# Nanobody variants against a bacterial ArsR family regulator

The target is a bacterial DNA-binding transcriptional regulator of the ArsR family.

Target sequence: MEQKTAIEAFAALAQETRLGVFRLLVQAGPDGLTAGDIAAHIGVPASTLSHHLGILERAGLLRSWRVQRQIYYATDYEGTRRLLAFLMEDCCRGLPELCGTALSDLVACCPKPTVDA

Starting nanobody, numbered sequentially along the chain: EVQLVESGGGVVQPGGSLRLSCAASGSLSSLSTMYWYRQAAGIERELIATIFSNGNGIYVDSVKGRFTISRDNSENTMYLQMNSLRAEDTGLYYCAAYKAGDDDASKYWGQGTLVTVSS

The predicted pose of the binder on its target:
């Protein structure tokens, strides 16, 4: 991932509504949500939300698909993973010992990778 | 053809609790996203809670902290625990479900269960 692409992704997340939307869709997982359902849960008008969804999708953080007249949104797992990998790769080059231990701790910060996932 | 059947509605005093159930039956092998909606008289249905196949639940502000959505994926059953009930919670409660692995064409809906909160 290029640094410019990473900067654009962080800029997309650096806004209260967009961060809230992204975190909501993390909870939704691959099931996703329609723009209307996102608007209901976030508490903003759907028209306001469409701009924010476009910024997040253009930044590679969301994906969307159409079913009839509805558009569903979910996190783009690969886009999100690449952003986190970019951030951690630069850290590891400066402090290999810290990244070896710290990355293991960060990856294990969830109590378990459940077998049901 | 999936059938959703709500149960657990009834009459309760303000401050009381109820637990709603939504059982799925039919040809659906599993459910994806499941929802609780409610409809007060003369008002459109409103989404109040959503639970995903991963077990995470989300809520609208009016019920957050009072209602808890949960599911048992092995039995395709969803629950809504409603605590600290208020008069404005009175209405017809619907479950809806999203079929896993389908092309996302439509939600399946139940017929509703009535909740009355009266003093």
């Amino acid at each position: 991932m290029e640094q410019k692409t990473a900067i654009e992704a962080f800029a997309a997340l650096a806004q209260e509504t967009r961060l809230g939307v992204f975190r909501l869709l993390v909870q939704a997982g691959p099931d996703g949500l329609t723009a209307g359902d996102i608007a209901a849960h976030i508490g903003v008008p759907a028209s306001t939300l469409s701009h924010h969804l476009g910024i997040l999708e253009r930044a590679g953080l969301l994906r969307s698909w159409r079913v009839q007249r509805q558009i569903y949104y979910a996190t783009d797992y690969e886009g999100t993973r690449r952003l986190l990998a970019f951030l951690m790769e630069d850290c590891c080059r400066g402090l290999p010992e810290l990244c070896g231990t710290a990355l293991s701790d960060l990856v294990a910060c969830c109590p378990k990778p459940t077998v049901d996932a | 053809e999936v059938q959703l059947v709500e149960s657990g509605g009834g009459v309760v005093q303000p401050g009381g609790s109820l637990r709603l159930s939504c059982a799925a039956s039919g040809s659906l092998s599993s459910l994806s996203t499941m929802y609780w909606y409610r409809q007060a008289a003369g008002i459109e249905r409103e989404l109040i809670a959503t639970i995903f196949s991963n077990g995470n639940g989300i809520y609208v502000d009016s019920v957050k902290g009072r209602f808890t959505i949960s599911r048992d994926n092995s039995e395709n059953t969803m629950y809504l625990q409603m605590n600290s009930l208020r008069a404005e919670d009175t209405g017809l409660y619907y479950c809806a479900a999203y079929k896993a692995g389908d092309d996302d064409a439509s939600k399946y809906w139940g017929q509703g269960t009535l909740v009355t909160v009266s003093s």

Every structure and binding outcome described here is a computational prediction, not a measurement.

## Design 1: N54G

N54G in the binder's CDR2 is a predicted loss against the starting design. The asparagine hydrogen-bonds to the backbone of target Q27. Glycine has no side chain to supply that bond, which may be why the model cannot place this variant reliably.

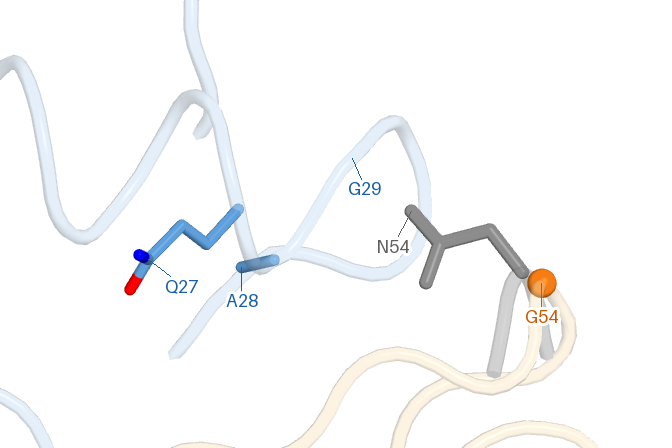
N54G near target Q27, A28 and G29, with the old side chain gray, the new one orange and target residues blue, as in all close-ups. In every panel, a dashed line is a polar contact in that particular model; the text counts only contacts that most of the models share.

## Design 2: S32R

S32R in CDR1 comes out ahead in the prediction and is carried forward. Serine only grazes target D31, whereas arginine rests against it. A longer, positive side chain plausibly suits this acidic residue, although no salt bridge is modelled.

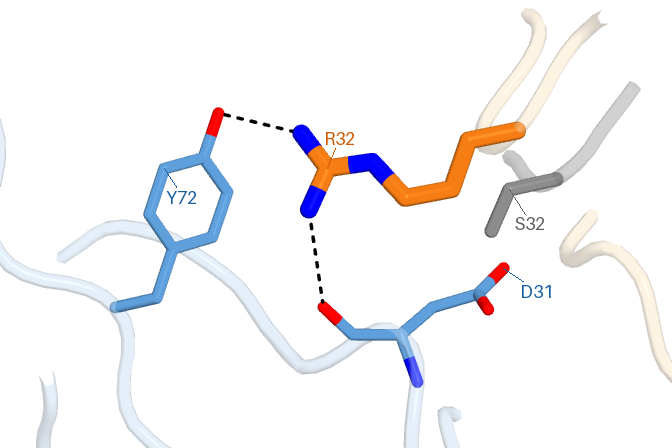
S32R with target D31 and Y72.

## Design 3: R32N and D103T

Combining R32N with D103T in CDR3 gives a large predicted loss. Beforehand, R32 lies against target D31 and D103 against target Q68; afterwards, no dependable complex emerges. Losing arginine's reach may contribute, but the effects of the two substitutions cannot be separated.

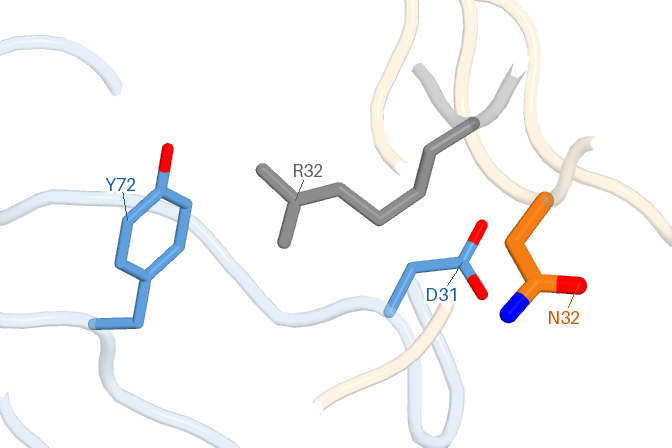
R32N with target D31 and Y72.

## Design 4: N54W

With N54W, the nanobody is much less likely to bind, by the model, and its placement becomes uncertain. The bulky indole probably cannot reproduce the hydrogen bond that asparagine's compact amide makes to the backbone of target Q27.

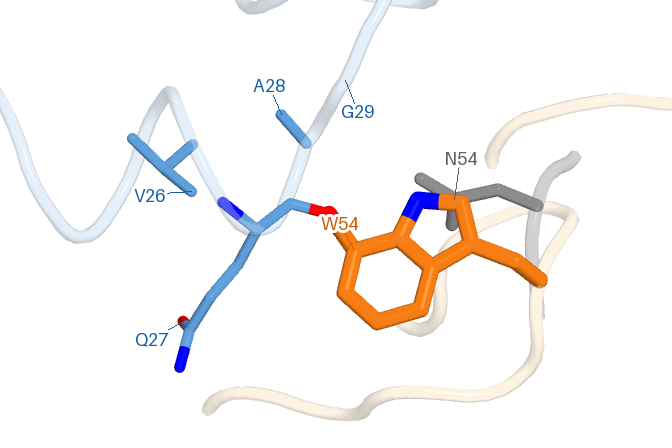
N54W beside target V26, Q27, A28 and G29.

## Design 5: S53R

S53R in CDR2 comes out behind in the prediction. Serine hydrogen-bonds to target D31 through both backbone and side chain. Arginine trades these bonds for a salt bridge, and binder F52 loses its contact with D31. Complementary charge apparently does not make up for serine's close fit.

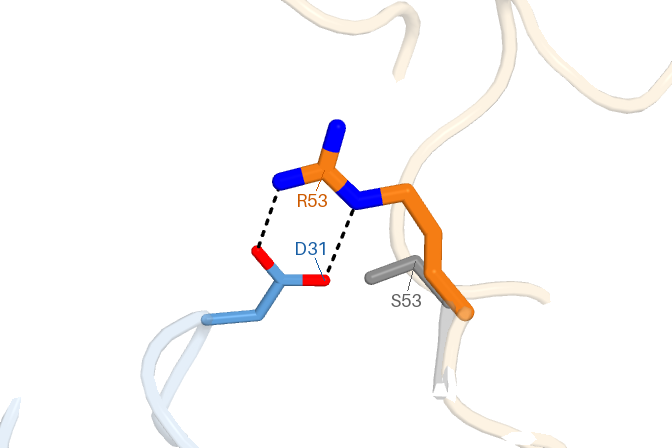
S53R and target D31.

## Design 6: K107R

K107R in CDR3 brings a predicted gain and joins S32R in the best design so far. Lysine forms a salt bridge with target D37 in the starting model but only brushes it in the S32R design. Arginine makes that bridge, perhaps because its broad guanidinium group meets the carboxylate more readily.

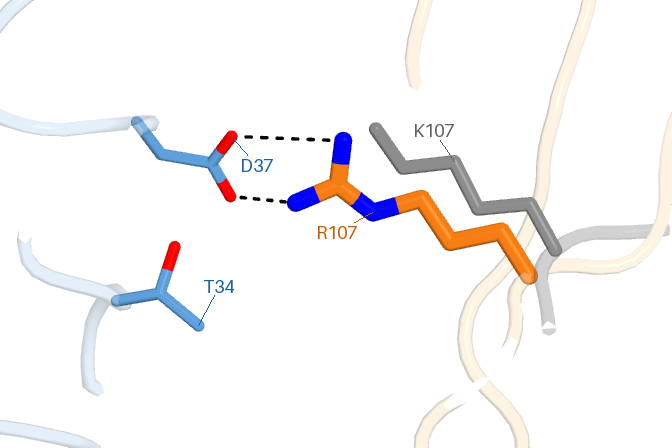
K107R with target T34 and D37.

## Design 7: D103V

The CDR3 substitution D103V makes binding less likely, by the model. Aspartate and valine both have only marginal contact with target Q68 here, so the contacts do not explain the loss.

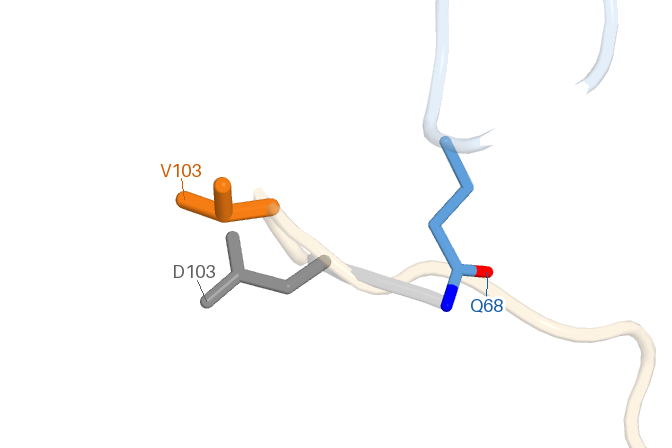
D103V beside target Q68.

## Design 8: N54S

N54S falls far behind in the prediction, and the model finds no convincing arrangement for the complex. Serine is polar but shorter than asparagine, so it may fail to reach the backbone of target Q27. Polarity alone seems insufficient at this CDR2 position.

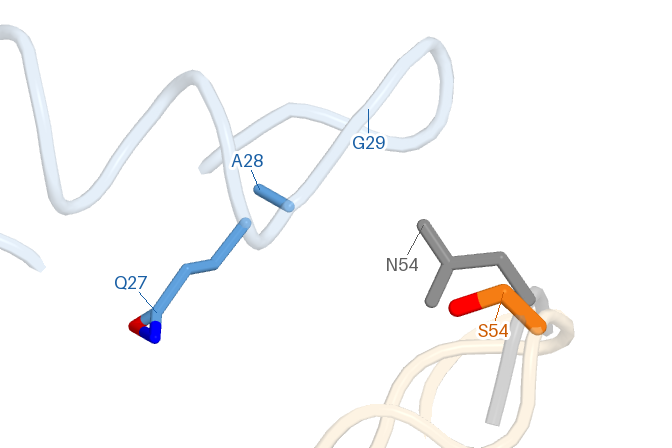
N54S, laid onto the earlier design's pose, with target Q27, A28 and G29.

## Design 9: N54S and Y98G

Pairing N54S with Y98G in CDR3 also produces a large predicted loss. S54 merely skims target Q27, where asparagine makes its hydrogen bond, and G98 gives up tyrosine's packing against target Y72. Binder R32 gains contact with target D31 without rescuing the design. Since N54S alone is already very costly, this says little about Y98G.

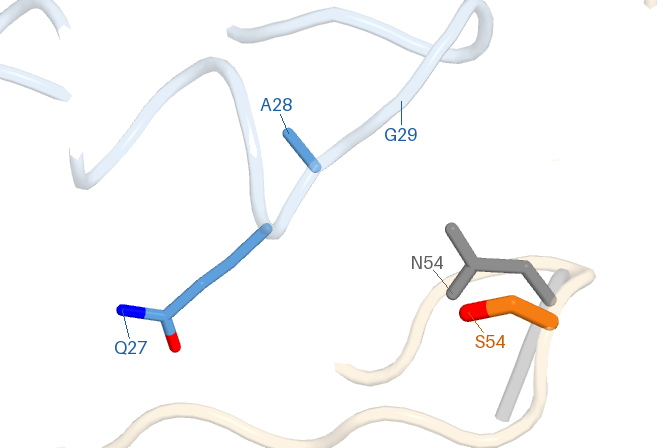
N54S with target Q27, A28 and G29.

## Design 10: T33V

T33V in CDR1 leaves the nanobody far less likely to bind, by the model, with no trustworthy placement. Valine resembles threonine in shape but has a methyl in place of the hydroxyl. That points to threonine's hydrogen bond with target D31 as the feature that matters.

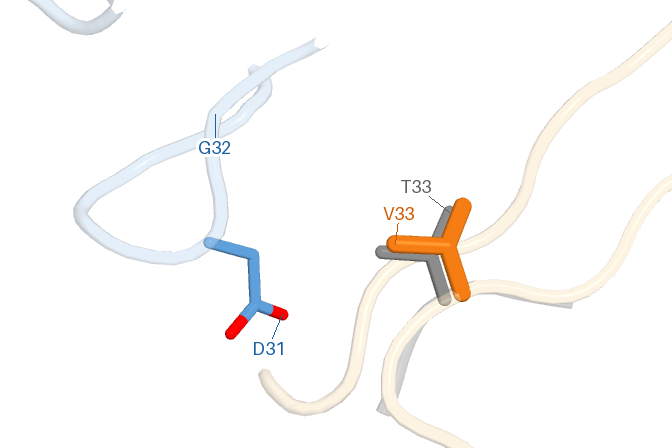
T33V near target D31 and G32.

## Design 11: F52L and Y98E

A large predicted loss follows from F52L in CDR2 together with Y98E. In the best design so far, F52 nestles among target Q27, A28, D31 and L33, while Y98 meets target Y72. The variant cannot be positioned with confidence. Both substitutions remove an aromatic ring, and either or both could be responsible.

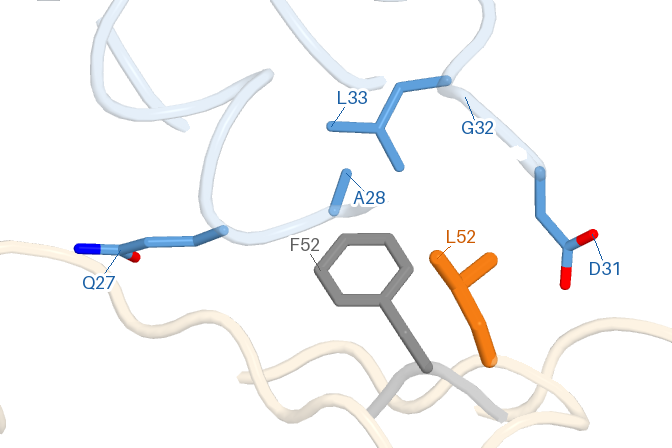
F52L among target Q27, A28, D31 and L33.

## Design 12: F52K

On its own, F52K comes out far behind in the prediction and leaves the bound geometry unresolved. Lysine could in principle pair with target D31, but a flexible, charged chain is probably a poor replacement for the flat ring that also covers target Q27, A28 and L33.

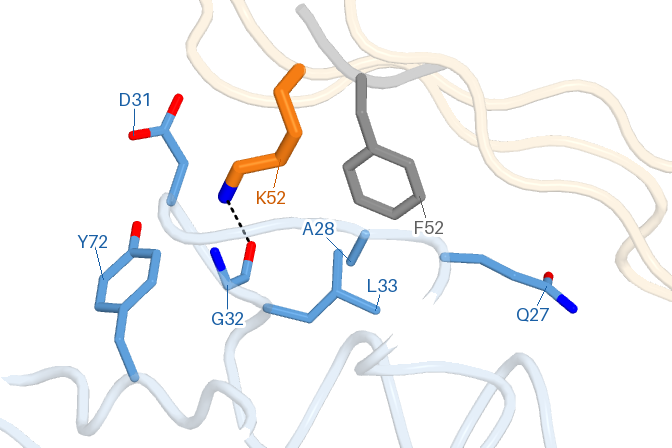
F52K with target Q27, A28, D31, L33 and Y72.

## Design 13: Y35F and Y98V

Y35F in CDR1 plus Y98V in CDR3 yields a large predicted gain, and both are carried forward. Residue 35 stays at the fringe of target D37 with or without its hydroxyl, and V98 touches target Y72 less than tyrosine does. Meanwhile, binder R32 gains packing against target D31 and a hydrogen bond to its backbone.

The smaller side chains may let the loops settle differently, since their own contacts do not explain the gain. Neither substitution can take the credit alone.

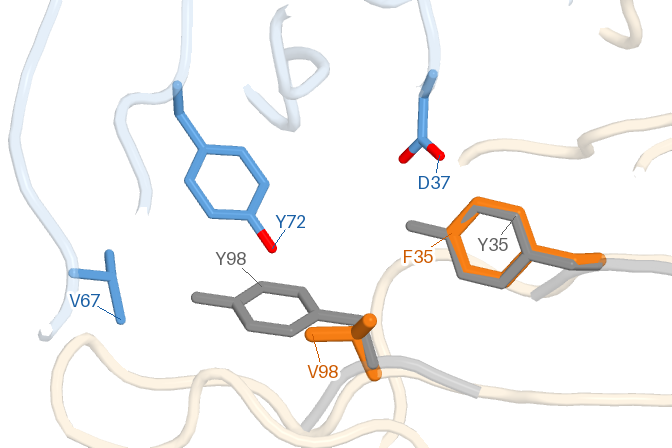
Y98V and Y35F with target D37, V67 and Y72.

## Design 14: G57K

G57K in CDR2 is a predicted loss. Lysine, like glycine, hardly engages target Q27, and binder framework residue L47 loses its packing against target D37. The cost may therefore be indirect, through a small shift in how the nanobody sits.

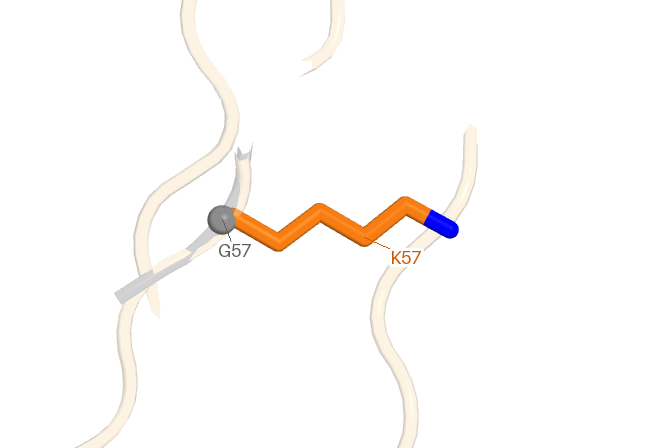
G57K, with no target residue close enough to be drawn.

## Design 15: D102W

D102W in CDR3 makes binding more likely, by the model, and becomes part of the best design so far. Aspartate scarcely reaches target V67, whereas tryptophan spreads across target D31, W65, V67 and Y72. Covering this largely hydrophobic patch with a broad ring seems to outweigh the loss of binder R32's hydrogen bond to the target D31 backbone.

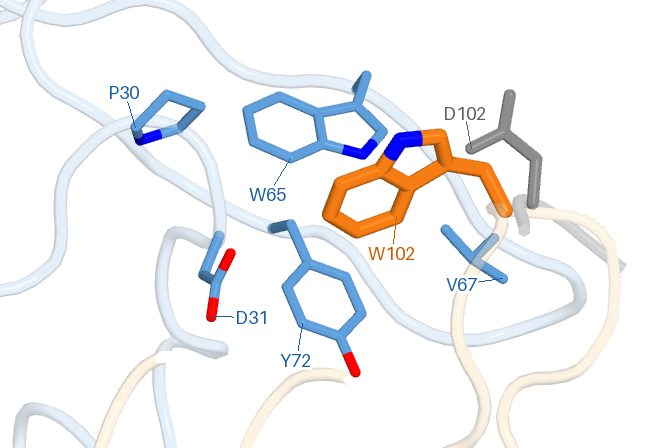
D102W with target P30, D31, W65, V67 and Y72.

## Design 16: F52I

The prediction puts F52I behind. Isoleucine keeps contact with target A28 and D31 but loses Q27 and L33. Although binder I58 picks up target A28, the hydrogen bonds from T33 to target D31 and from N54 to target Q27 disappear. This suggests that the phenyl ring also helps hold its neighbours in position.

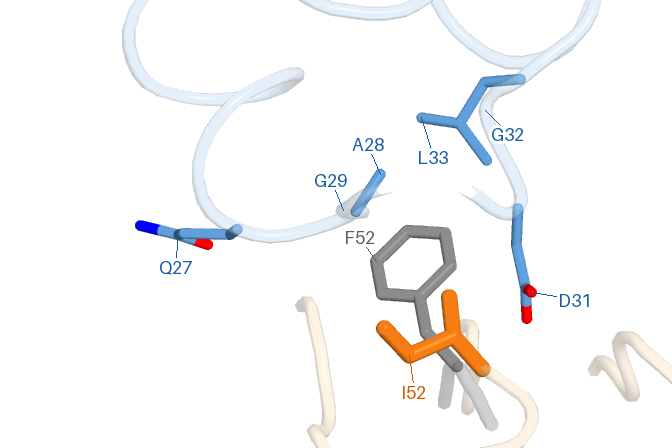
F52I among target Q27, A28, D31 and L33.

## Design 17: A100Y

A100Y in CDR3 leaves the prediction essentially unchanged and is not kept. Neither alanine nor tyrosine contacts the target consistently, so the added ring apparently has nothing to rest on.

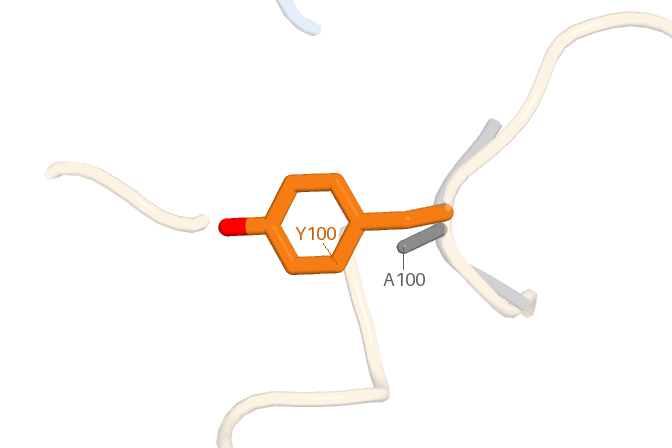
A100Y, with no target residue near enough to be drawn.

## Design 18: F52V and I58T

Together, F52V and I58T in CDR2 cause a large predicted loss, and the nanobody adopts a different pose. Of phenylalanine's partners, V52 retains only target Q27. T58 contacts and hydrogen-bonds to target H41 but lacks isoleucine's packing against target L24 and Q27. Reduced hydrophobic surface is a plausible cause, though each substitution's share is unknown.

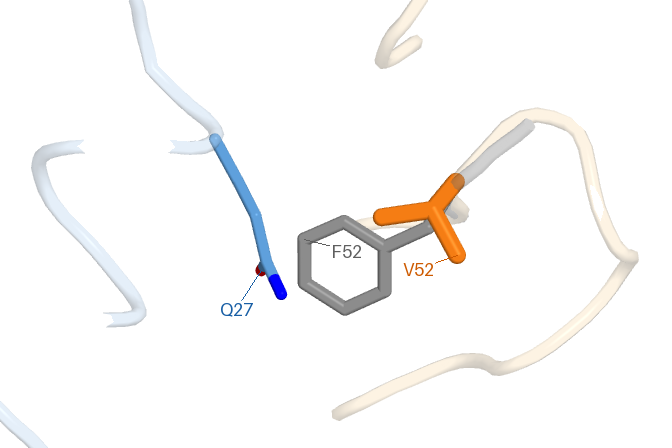
F52V near target Q27, with the old binder laid onto the new pose.

## Design 19: V98I

V98I comes out about level in the prediction, so valine stays. Both branched side chains make only glancing contact with target Y72, and the extra carbon appears to add nothing useful.

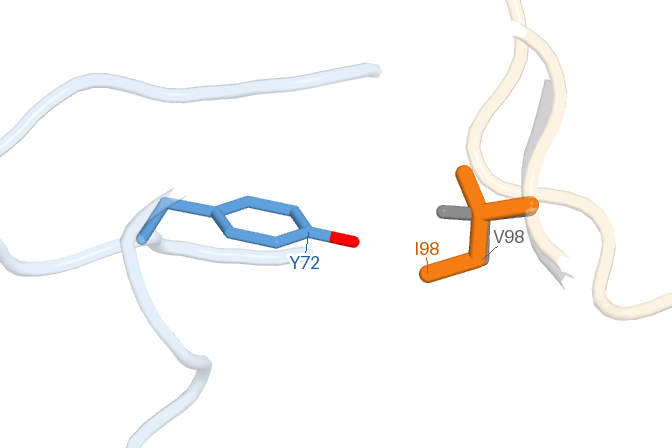
V98I beside target Y72.

## The best design overall

Design 15 ranks highest, carrying S32R, Y35F, Y98V, D102W and K107R. It comes out far ahead of the starting nanobody in the prediction, and its interface is modelled with confidence.

Final sequence: EVQLVESGGGVVQPGGSLRLSCAASGSLSSLRTMFWYRQAAGIERELIATIFSNGNGIYVDSVKGRFTISRDNSENTMYLQMNSLRAEDTGLYYCAAVKAGWDDASRYWGQGTLVTVSS

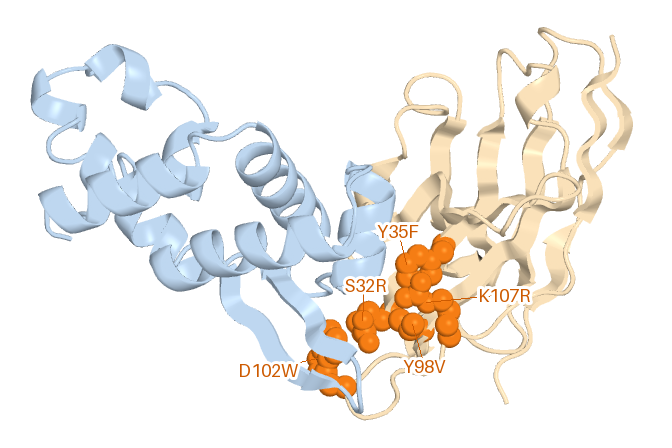
The final complex, with the target pale blue, the binder pale orange and the side chains that differ from the start as orange spheres.

## What this target wants from a binder

The predictions favor a close fit of CDR1 and CDR2 around target Q27 to L33, where a helix runs into a loop. Target D31 takes hydrogen bonds from the small hydroxyl residues T33 and S53, with the longer R32 alongside. Binder N54 and N56 bond to the backbone of target Q27, and F52 supplies an aromatic face that neither isoleucine nor lysine matches.

Along the target's helices, the preferred design sets hydrophobic L47, I58 and V60 around target H41, which also hydrogen-bonds with binder T50. Arginine at binder position 107 is favored for the salt bridge to target D37.

On the target's strands, the predictions favor a large aromatic at binder position 102 to cover target W65, V67 and Y72, while binder A105 lies against target V67, Q68 and Q70. With F35 present in the binder, valine and isoleucine serve about equally at position 98.

The predictions argue against replacing binder N54 or F52, removing the hydroxyl of T33, putting arginine at 53 or lysine at 57, and swapping D103 for valine. Added bulk or charge appears to help where it reaches a target partner while preserving the hydrogen bonds of T33, S53 and N54.